User: I'd like to understand what makes a nanobody suit one face of CbpM, a putative chaperone-modulator protein from *Legionella geestiana*. Here are the two chains, with residues numbered sequentially along each.

Target, CbpM: MKDEQNTLTGEQYFSLTLTEVCGSFGVTNSVILEMVEEGIVNAGTGQASEWVFDAIAITRIRTALHLHRDLGVNWAGAALALELLEELRIMRRQMSNPG
Starting nanobody: QVQLVETGGGSVQAGDSLTLSCAASERIPGVLVVGWYRQVPGKEREPVAALFIQIDLTNYADSVEGRFTISRDNAKNTMYLRMSSLKPEDTAVYYCAALARRSLRGAETYWGQGTQVTVSS

Predicted complex (target, then binder):
């Protein structure tokens, strides 16, 4: 990540650029662009070279890739599954810590 | 509430090593990323190292890559920053931070109070 200008908000301290995300997951830019188009992650406004992905976005990308690669789910289905999985995770935490 | 407490800061000479620790007062549920930042007086706080928990991915600032290592010990609710080959330019106040999911869409960042690292020539 050399010579790229990062415009950061408070939560962007823990973020990756598009290039870093692609390198970390072994995917092309087009895969991440499809995820953004399907609402799996929000990349913000502006050009792709300026996008940053926070920890929540990175977690969603990983899960979507597993659904797509391992279960053959298309990106729209992965988006739906992500919303349901997040609801289940919250419900399971509440059942374990009902306070 | 959960508190993060940094320890291990101090004064060392260039070329030395130093390990910072960041202990949480209790386990933080839903942690997504932990990391270290530093701030030199008169400059903006900058990221140093991050560990993205769910994908076991580390990310480092270019200026510290190859010299610093972030790690954690879940049993002790503690994370570490091992700093090797320290340079005078690494002199700063170092802050640990943790980002945790609080709800379906909400997250909260926990910050430590900072520990001073001073590297002399």
């Amino acid at each position: 990540m050399k010579d790229e200008q990062n415009t950061l908000t408070g939560e962007q301290y823990f973020s990756l650029t598009l290039t870093e995300v692609c390198g970390s997951f072994g995917v092309t830019n087009s895969v991440i662009l499809e995820m953004v188009e399907e609402g799996i992650v929000n990349a913000g406004t502006g050009q792709a070279s300026e996008w940053v992905f926070d920890a929540i976005a990175i977690t969603r990308i990983r899960t979507a890739l597993h659904l797509h690669r391992d279960l053959g789910v298309n990106w729209a289905g992965a988006a739906l599954a992500l919303e349901l999985l997040e609801e289940l995770r919250i419900m399971r935490r509440q059942m374990s810590n009902p306070g | 509430q959960v508190q993060l407490v940094e320890t291990g800061g101090g004064s060392v000479q260039a070329g030395d090593s130093l390990t910072l620790s960041c202990a949480a007062s209790e386990r933080i549920p839903g942690v997504l990323v932990v990391g270290w930042y530093r701030q030199v007086p008169g400059k903006e706080r900058e990221p140093v190292a991050a560990l993205f928990i769910q994908i076991d991915l580390t990310n480092y600032a270019d200026s510290v890559e190859g010299r610093f290592t972030i790690s954690r010990d879940n049993a002790k609710n503690t994370m570490y920053l091992r700093m090797s080959s320290l340079k005078p330019e690494d002199t700063a106040v170092y802050y640990c931070a943790a980002l945790a999911r609080r709800s379906l869409r909400g997250a909260e960042t926990y910050w430590g109070q900072g520990t001073q690292v001073t590297v002399s020539s």

How does the starting design sit?

Expert: Its second CDR does much of the work. Binder Phe52 packs on target Phe14, Ser15, Leu16, Ala55 and Ile58, while Ile55 covers Phe25, Ile58 and Arg62, and Gln54 hydrogen-bonds to Thr59. Leu57 lies on Leu16 and Ser24. From CDR3, Ala97 and Leu99 reach Phe14, and Arg101 forms a salt bridge with Glu86. So the target offers a greasy patch bordered by charged helix residues. Both the structures and the binding outcomes we discuss are computed from predicted models, not measured in a laboratory.

User: The first round makes two mutations in CDR2: tryptophan in place of Phe52 and phenylalanine in place of Leu57. What happens to binding?

Expert: The pair is predicted to boost binding strongly, and the double mutant becomes the parent. Trp52 keeps all of Phe52's contacts and adds Asp54; Phe57 keeps Leu16 and Ser24 and adds Glu20. The pose also shifts, costing Ala97 and Leu99 their packing on Phe14. Larger aromatic surfaces probably suit this greasy patch, but the round can't say which mutation matters more.

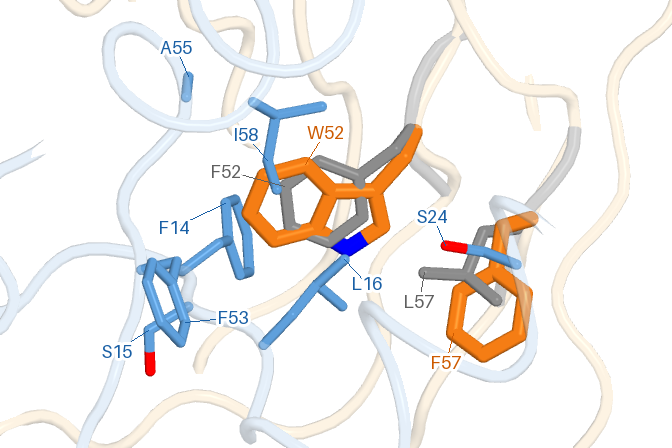
Tryptophan in place of Phe52 and phenylalanine in place of Leu57, with the old side chains gray, the new ones orange, and target residues including Phe14, Leu16, Ala55 and Ile58 blue. The close-ups each come from a single predicted structure, whose polar contacts are dashed; the description keeps to bonds found in a majority of the models.

User: On that parent, the next round puts threonine in place of Trp52, lysine in place of Arg105 and isoleucine in place of Thr109. Arg105 only skims Ile56 and Glu83, and Thr109 has no steady contact. Does the trio hold up?

Expert: No, predicted affinity decreases sharply, and the parent stays. The model finds no reliable placement for this version, so there are no new contacts to read. Losing Trp52's broad aromatic surface is a likely contributor, though three mutations arrive together.

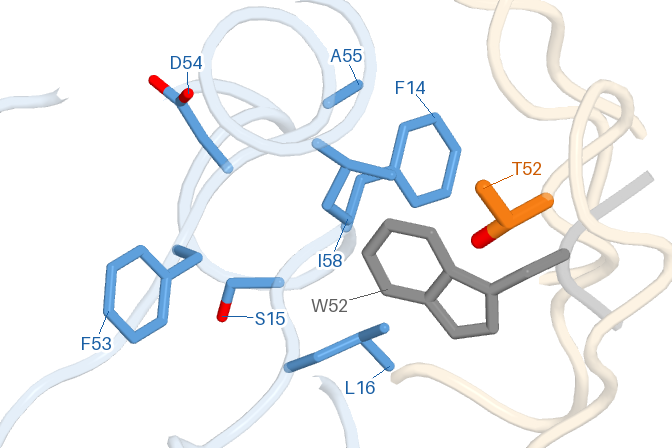
Threonine in place of Trp52, near target residues Phe14, Leu16, Ala55 and Ile58.

User: Now a single mutation: histidine in place of Phe57, which packs on Leu16, Glu20 and Ser24. Is that better or worse?

Expert: Neither, really: predicted affinity stays about level, so the parent is kept. His57 still packs on Leu16 but gives up Glu20 and Ser24. The binding prediction seems not to depend much on those two contacts.

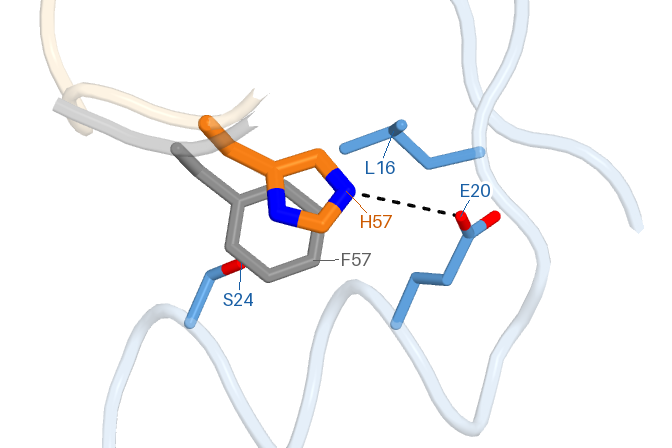
Histidine in place of Phe57, beside target residues Leu16, Glu20 and Ser24.

User: What about threonine in place of Phe57, a much smaller and more polar side chain?

Expert: This too is expected to make little difference, and the parent doesn't change. Thr57 swaps the packing for a hydrogen bond to Ser24. A polar contact may make up for the lost greasy one here.

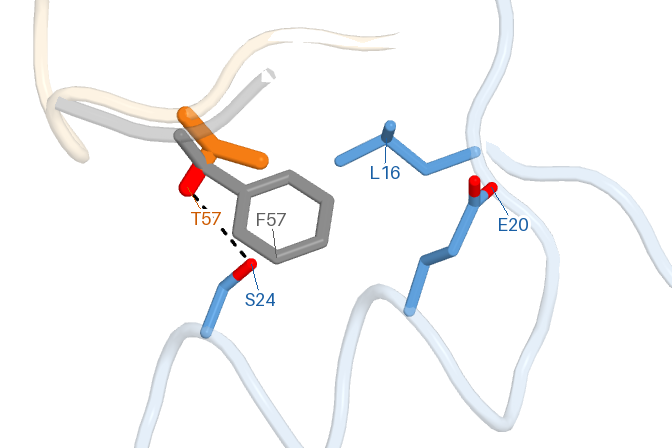
Threonine in place of Phe57, facing target residues Leu16, Glu20 and Ser24.

User: The following round goes larger at that position, with tryptophan in place of Phe57, and also puts glycine in place of Ala50, which packs on Phe14. Does the extra bulk pay?

Expert: Predicted binding is again roughly unchanged, so the parent remains. Trp57 packs on Leu16, Gly23 and Ser24, while Gly50 has no steady contact. Ala97 and Leu99 regain Phe14, but framework Pro47 loses it. These gains and losses may offset each other.

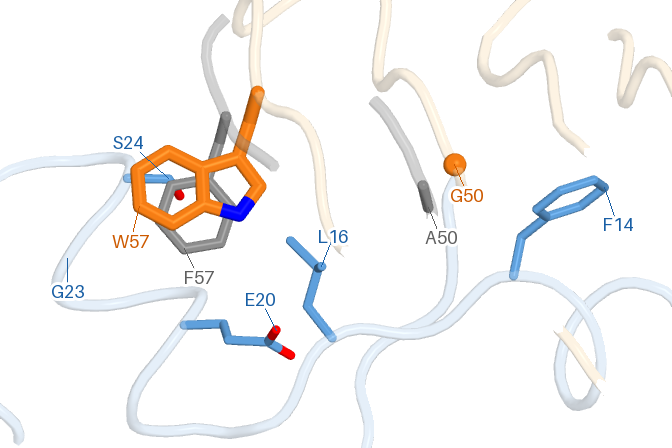
Tryptophan in place of Phe57 and glycine in place of Ala50, with target residues Phe14, Leu16, Glu20, Gly23 and Ser24.

User: Next come three mutations: phenylalanine in place of Trp52, glutamate in place of Gln54, and alanine in place of Arg101. Gln54 hydrogen-bonds to Thr59, and Arg101 sits close to the like-charged Arg89. How does this one fare?

Expert: It is predicted to bind much worse, and the parent survives. No dependable pose emerges. The starting design carries Phe52 and still has a modelled interface, so that residue alone is not an obvious culprit. The contacts don't show which mutation, or which combination, does the damage.

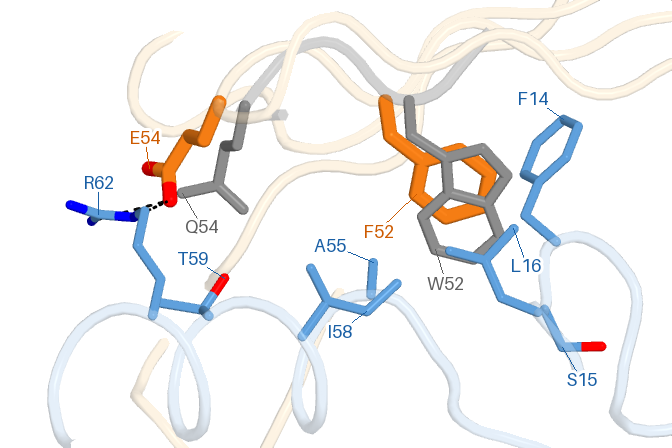
Phenylalanine in place of Trp52 and glutamate in place of Gln54, near target residues Phe14, Ile58, Thr59 and Arg62.

User: Then tryptophan replaces Leu32 in CDR1, which packs on Ala55, and proline replaces Gly106 in CDR3, which grazes Ile56. Does more aromatic surface help here?

Expert: The pair is expected to hurt, so it isn't carried forward. Trp32 packs on Ala55 and Ile56, yet the pose shifts and Leu104 loses its packing on Glu86. The bulkier side chain may disturb the fit, though proline could share the blame.

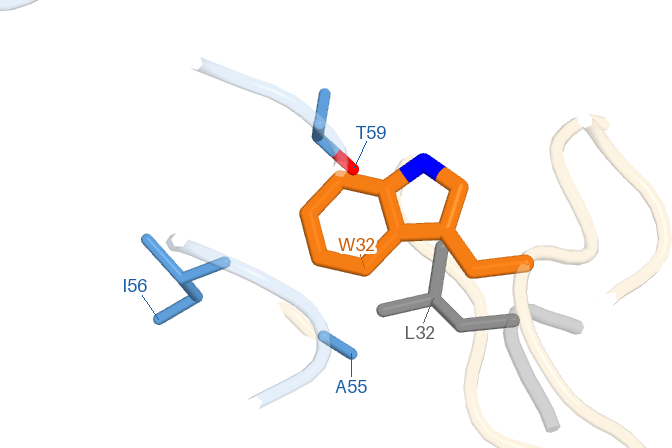
Tryptophan in place of Leu32, with target residues Ala55, Ile56 and Thr59.

User: Gly106 is then changed alone, to lysine. Does a long, positive side chain find anything to hold?

Expert: Apparently not: predicted affinity is essentially flat, and the parent stays. Lys106 merely grazes Ile56, as glycine did, so the added charge gains no clear partner.

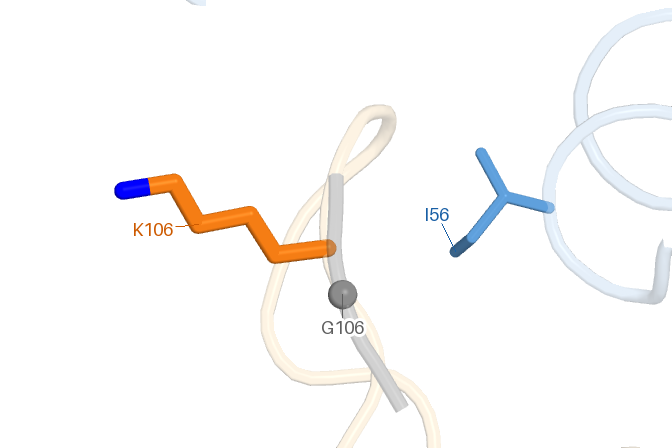
Lysine in place of Gly106, near target residue Ile56.

User: Another triple follows: glutamate in place of Gln54, leucine in place of Ala97, and arginine in place of Glu108. Gln54 holds Thr59, while neither Ala97 nor Glu108 has a steady contact. What is the prediction?

Expert: Predicted affinity increases by a large margin, and all three mutations enter the parent. Glu54 keeps its hydrogen bond to Thr59 and also packs on Arg62. Leu97 now covers Tyr13 and Phe14, whereas Arg108 still touches nothing steadily. Opposite charge at Arg62 and added greasy surface at Phe14 are plausible reasons, but the pose shifts too, and the shares can't be separated.

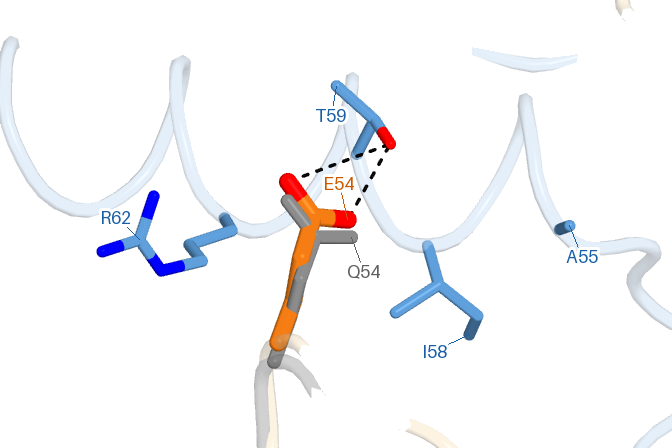
Glutamate in place of Gln54, with target residues Ala55, Ile58, Thr59 and Arg62.

User: From this new parent, threonine takes the place of Leu99, which packs on Phe14. Isn't that giving up a useful greasy contact?

Expert: It does give it up, yet the mutation is predicted to bind better and becomes part of the parent. Thr99 lightly brushes Glu11, Gln12 and Ala55. Nearby, Phe57 regains Ser24, Asn59 packs on Leu16, and Ala107 packs on Gln12. A smaller, more polar side chain may sit more easily beside Glu11 and Gln12.

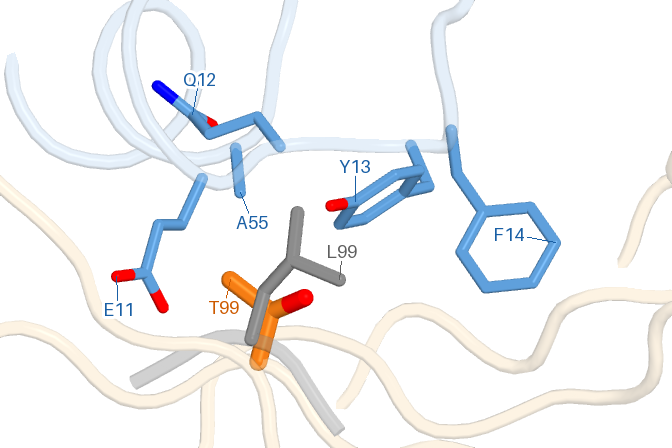
Threonine in place of Leu99, near target residues Glu11, Gln12, Tyr13, Phe14 and Ala55.

User: The next round puts glutamate in place of Gly35, which brushes Phe14, and aspartate in place of Thr109. Thr109 now packs on Glu11 and Tyr13 and hydrogen-bonds with Glu11 through both its backbone and its side chain. Can aspartate do the same job?

Expert: The two together are predicted to diminish binding, so the parent holds. Asp109 hydrogen-bonds to Tyr13 but loses the links to Glu11, and Glu35 only brushes Tyr13 and Phe14. Negative aspartate is probably a poor neighbor for negative Glu11, though Glu35 may contribute.

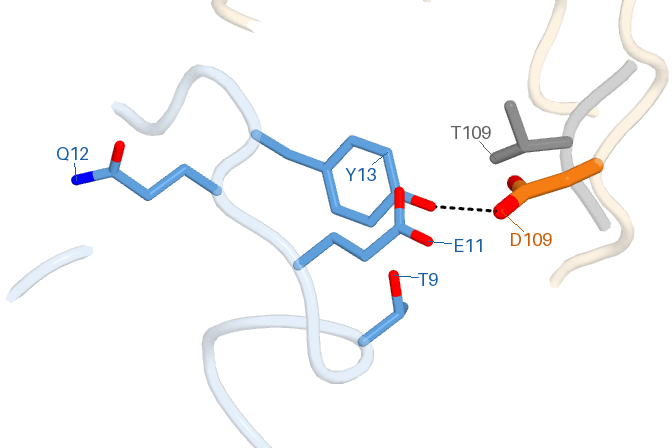
Aspartate in place of Thr109, with target residues Thr9, Glu11, Gln12 and Tyr13.

User: Now glutamine goes back in place of Glu54, alone. Glu54 hydrogen-bonds to Thr59 and packs on Thr59 and Arg62. Does the acid matter?

Expert: It seems to: with glutamine, the design is predicted to bind worse, and the parent keeps Glu54. Gln54 only grazes Thr59 and Arg62. Removing the negative charge beside positive Arg62 is a likely reason, and this time no other mutation clouds the comparison.

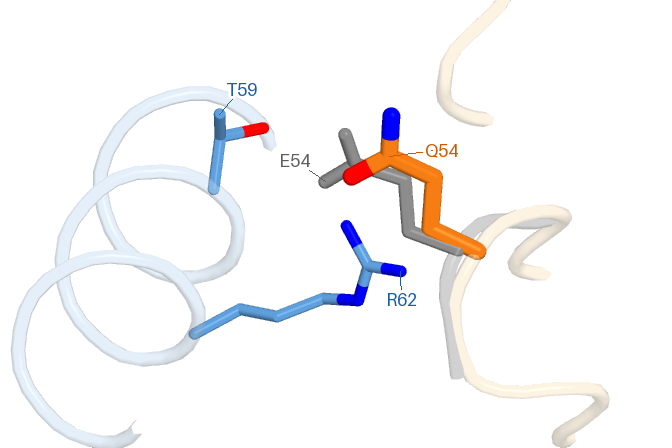
Glutamine in place of Glu54, beside target residues Thr59 and Arg62.

User: What if three greasy positions change at once: tyrosine in place of Val33, isoleucine in place of Trp52, and valine in place of Ile55? Val33 packs on Phe14, Ile55 on Phe25 and Ile58.

Expert: That combination is expected to hurt badly, and the parent is unchanged. The modelled complex loses any trustworthy arrangement. Isoleucine is greasy but lacks tryptophan's wide aromatic face, which may matter, although the other two mutations could be involved.

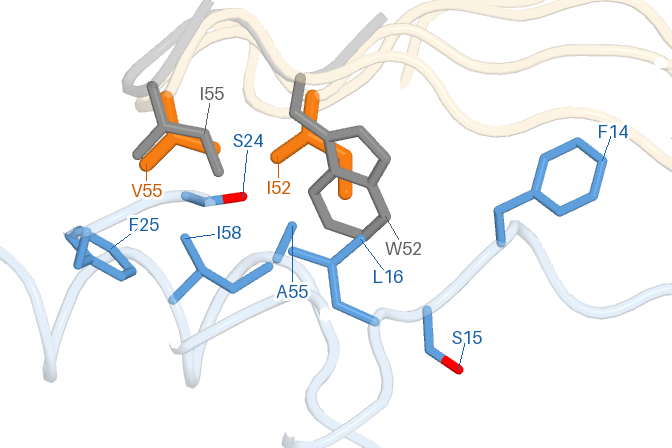
Isoleucine in place of Trp52 and valine in place of Ile55, near target residues Phe14, Leu16, Phe25, Ala55 and Ile58.

User: And phenylalanine twice, in place of both Gly35 and Thr99? Each original residue makes only light contact.

Expert: Predicted affinity drops steeply, so neither mutation is kept. Again the model commits to no clear pose. Two bulky side chains probably crowd an area where small ones fit, but which is worse remains open.

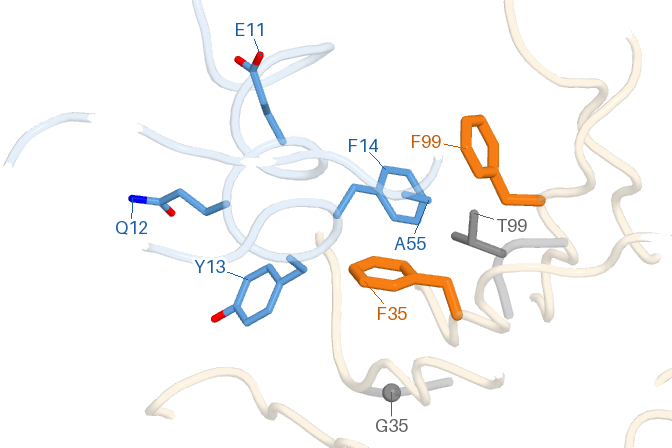
Phenylalanine in place of Thr99 and Gly35, with target residues Glu11, Gln12, Tyr13, Phe14 and Ala55.

User: A subtler pair comes next: leucine in place of Ile55, and asparagine in place of Leu97, which packs on Tyr13 and Phe14. Is the interface forgiving?

Expert: Not very; the pair is predicted to weaken binding, and the parent stands. Leu55 keeps Phe25 and Ile58 and adds Ser24, while Asn97 keeps Phe14 but loses Tyr13. Glu54 trades its hydrogen bond to Thr59 for a salt bridge with Arg62 as the pose shifts. Polar asparagine likely covers the aromatic pair less well, though leucine's effect isn't isolated.

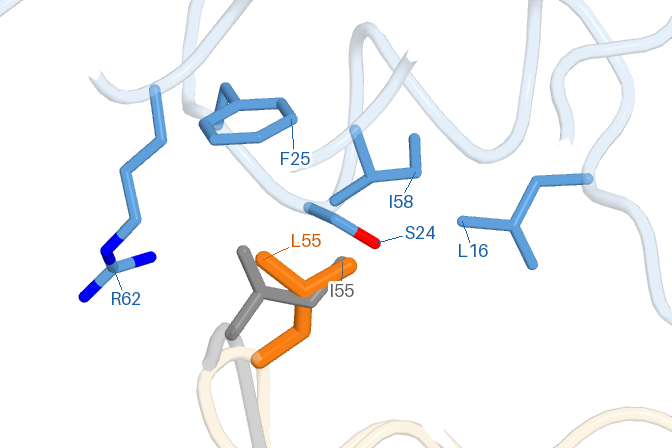
Leucine in place of Ile55, with target residues Leu16, Ser24, Phe25, Ile58 and Arg62.

User: Then threonine replaces Leu104 and proline replaces Gly106. Leu104 packs on Leu82 and Leu85, and its backbone hydrogen-bonds to Arg60 and Glu86. Surely that loss shows?

Expert: Surprisingly, predicted affinity barely moves, and the parent is retained. Thr104 only grazes Arg89 and Arg93, but Pro106 packs on Leu8 and Arg101 forms a salt bridge with Glu86. Those new contacts may compensate.

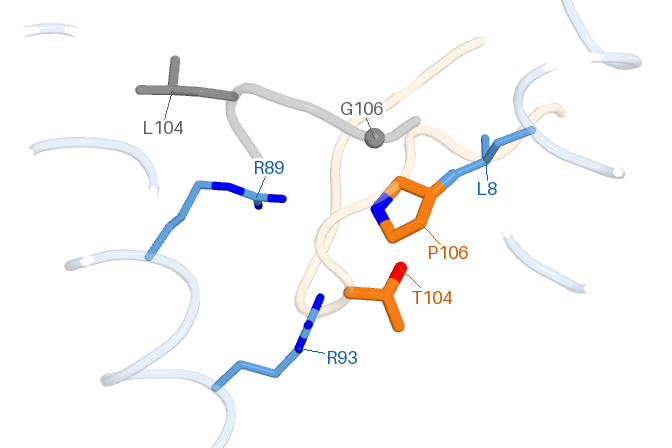
Threonine in place of Leu104 and proline in place of Gly106, with target residues Leu8, Arg89 and Arg93.

User: So which design is the overall best?

Expert: It is the parent that gained threonine at position 99. It carries Trp52, Glu54, Phe57, Leu97, Thr99 and Arg108, and is predicted to bind far better than the start.

Final nanobody: QVQLVETGGGSVQAGDSLTLSCAASERIPGVLVVGWYRQVPGKEREPVAALWIEIDFTNYADSVEGRFTISRDNAKNTMYLRMSSLKPEDTAVYYCLATARRSLRGARTYWGQGTQVTVSS

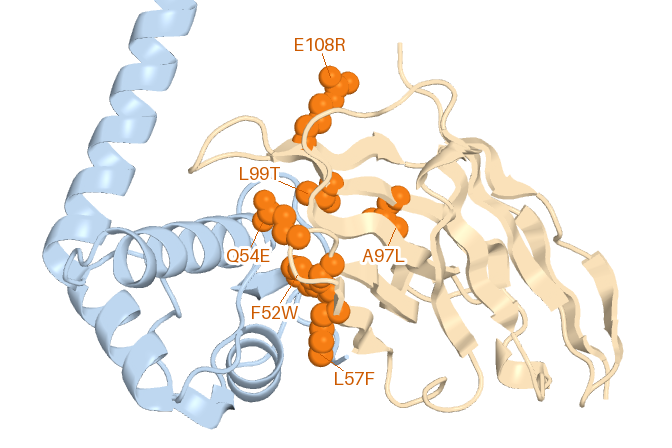
The whole final complex, with the target pale blue, the binder pale orange, and the side chains that differ from the start shown as orange spheres.

User: What does this target want from a binder?

Expert: The predictions favor a broad aromatic at position 52, where Trp52 covers target Phe14, Leu16, Ala55 and Ile58. Every later replacement there fares much worse, though always alongside other mutations. Position 54 favors an acid near Thr59 and Arg62, and the single change back to glutamine supports that. Greasy Ile55 and Leu97 cover Phe25 and Ile58, and Tyr13 and Phe14, respectively; their replacements were tested only in combinations.

At position 99, small and polar threonine is favored over leucine, and phenylalanine fails when paired with Phe35. Thr109 is worth keeping for its links to Glu11, though its replacements also came with other mutations. Position 57 is tolerant: phenylalanine, histidine and threonine perform alike. Position 106 accepts lysine without gain.

What to avoid, on these predictions, is shrinking the aromatic at 52, removing the acid at 54, or crowding bulk around 35 and 99. Arg108 makes no steady contact, so its value remains unknown.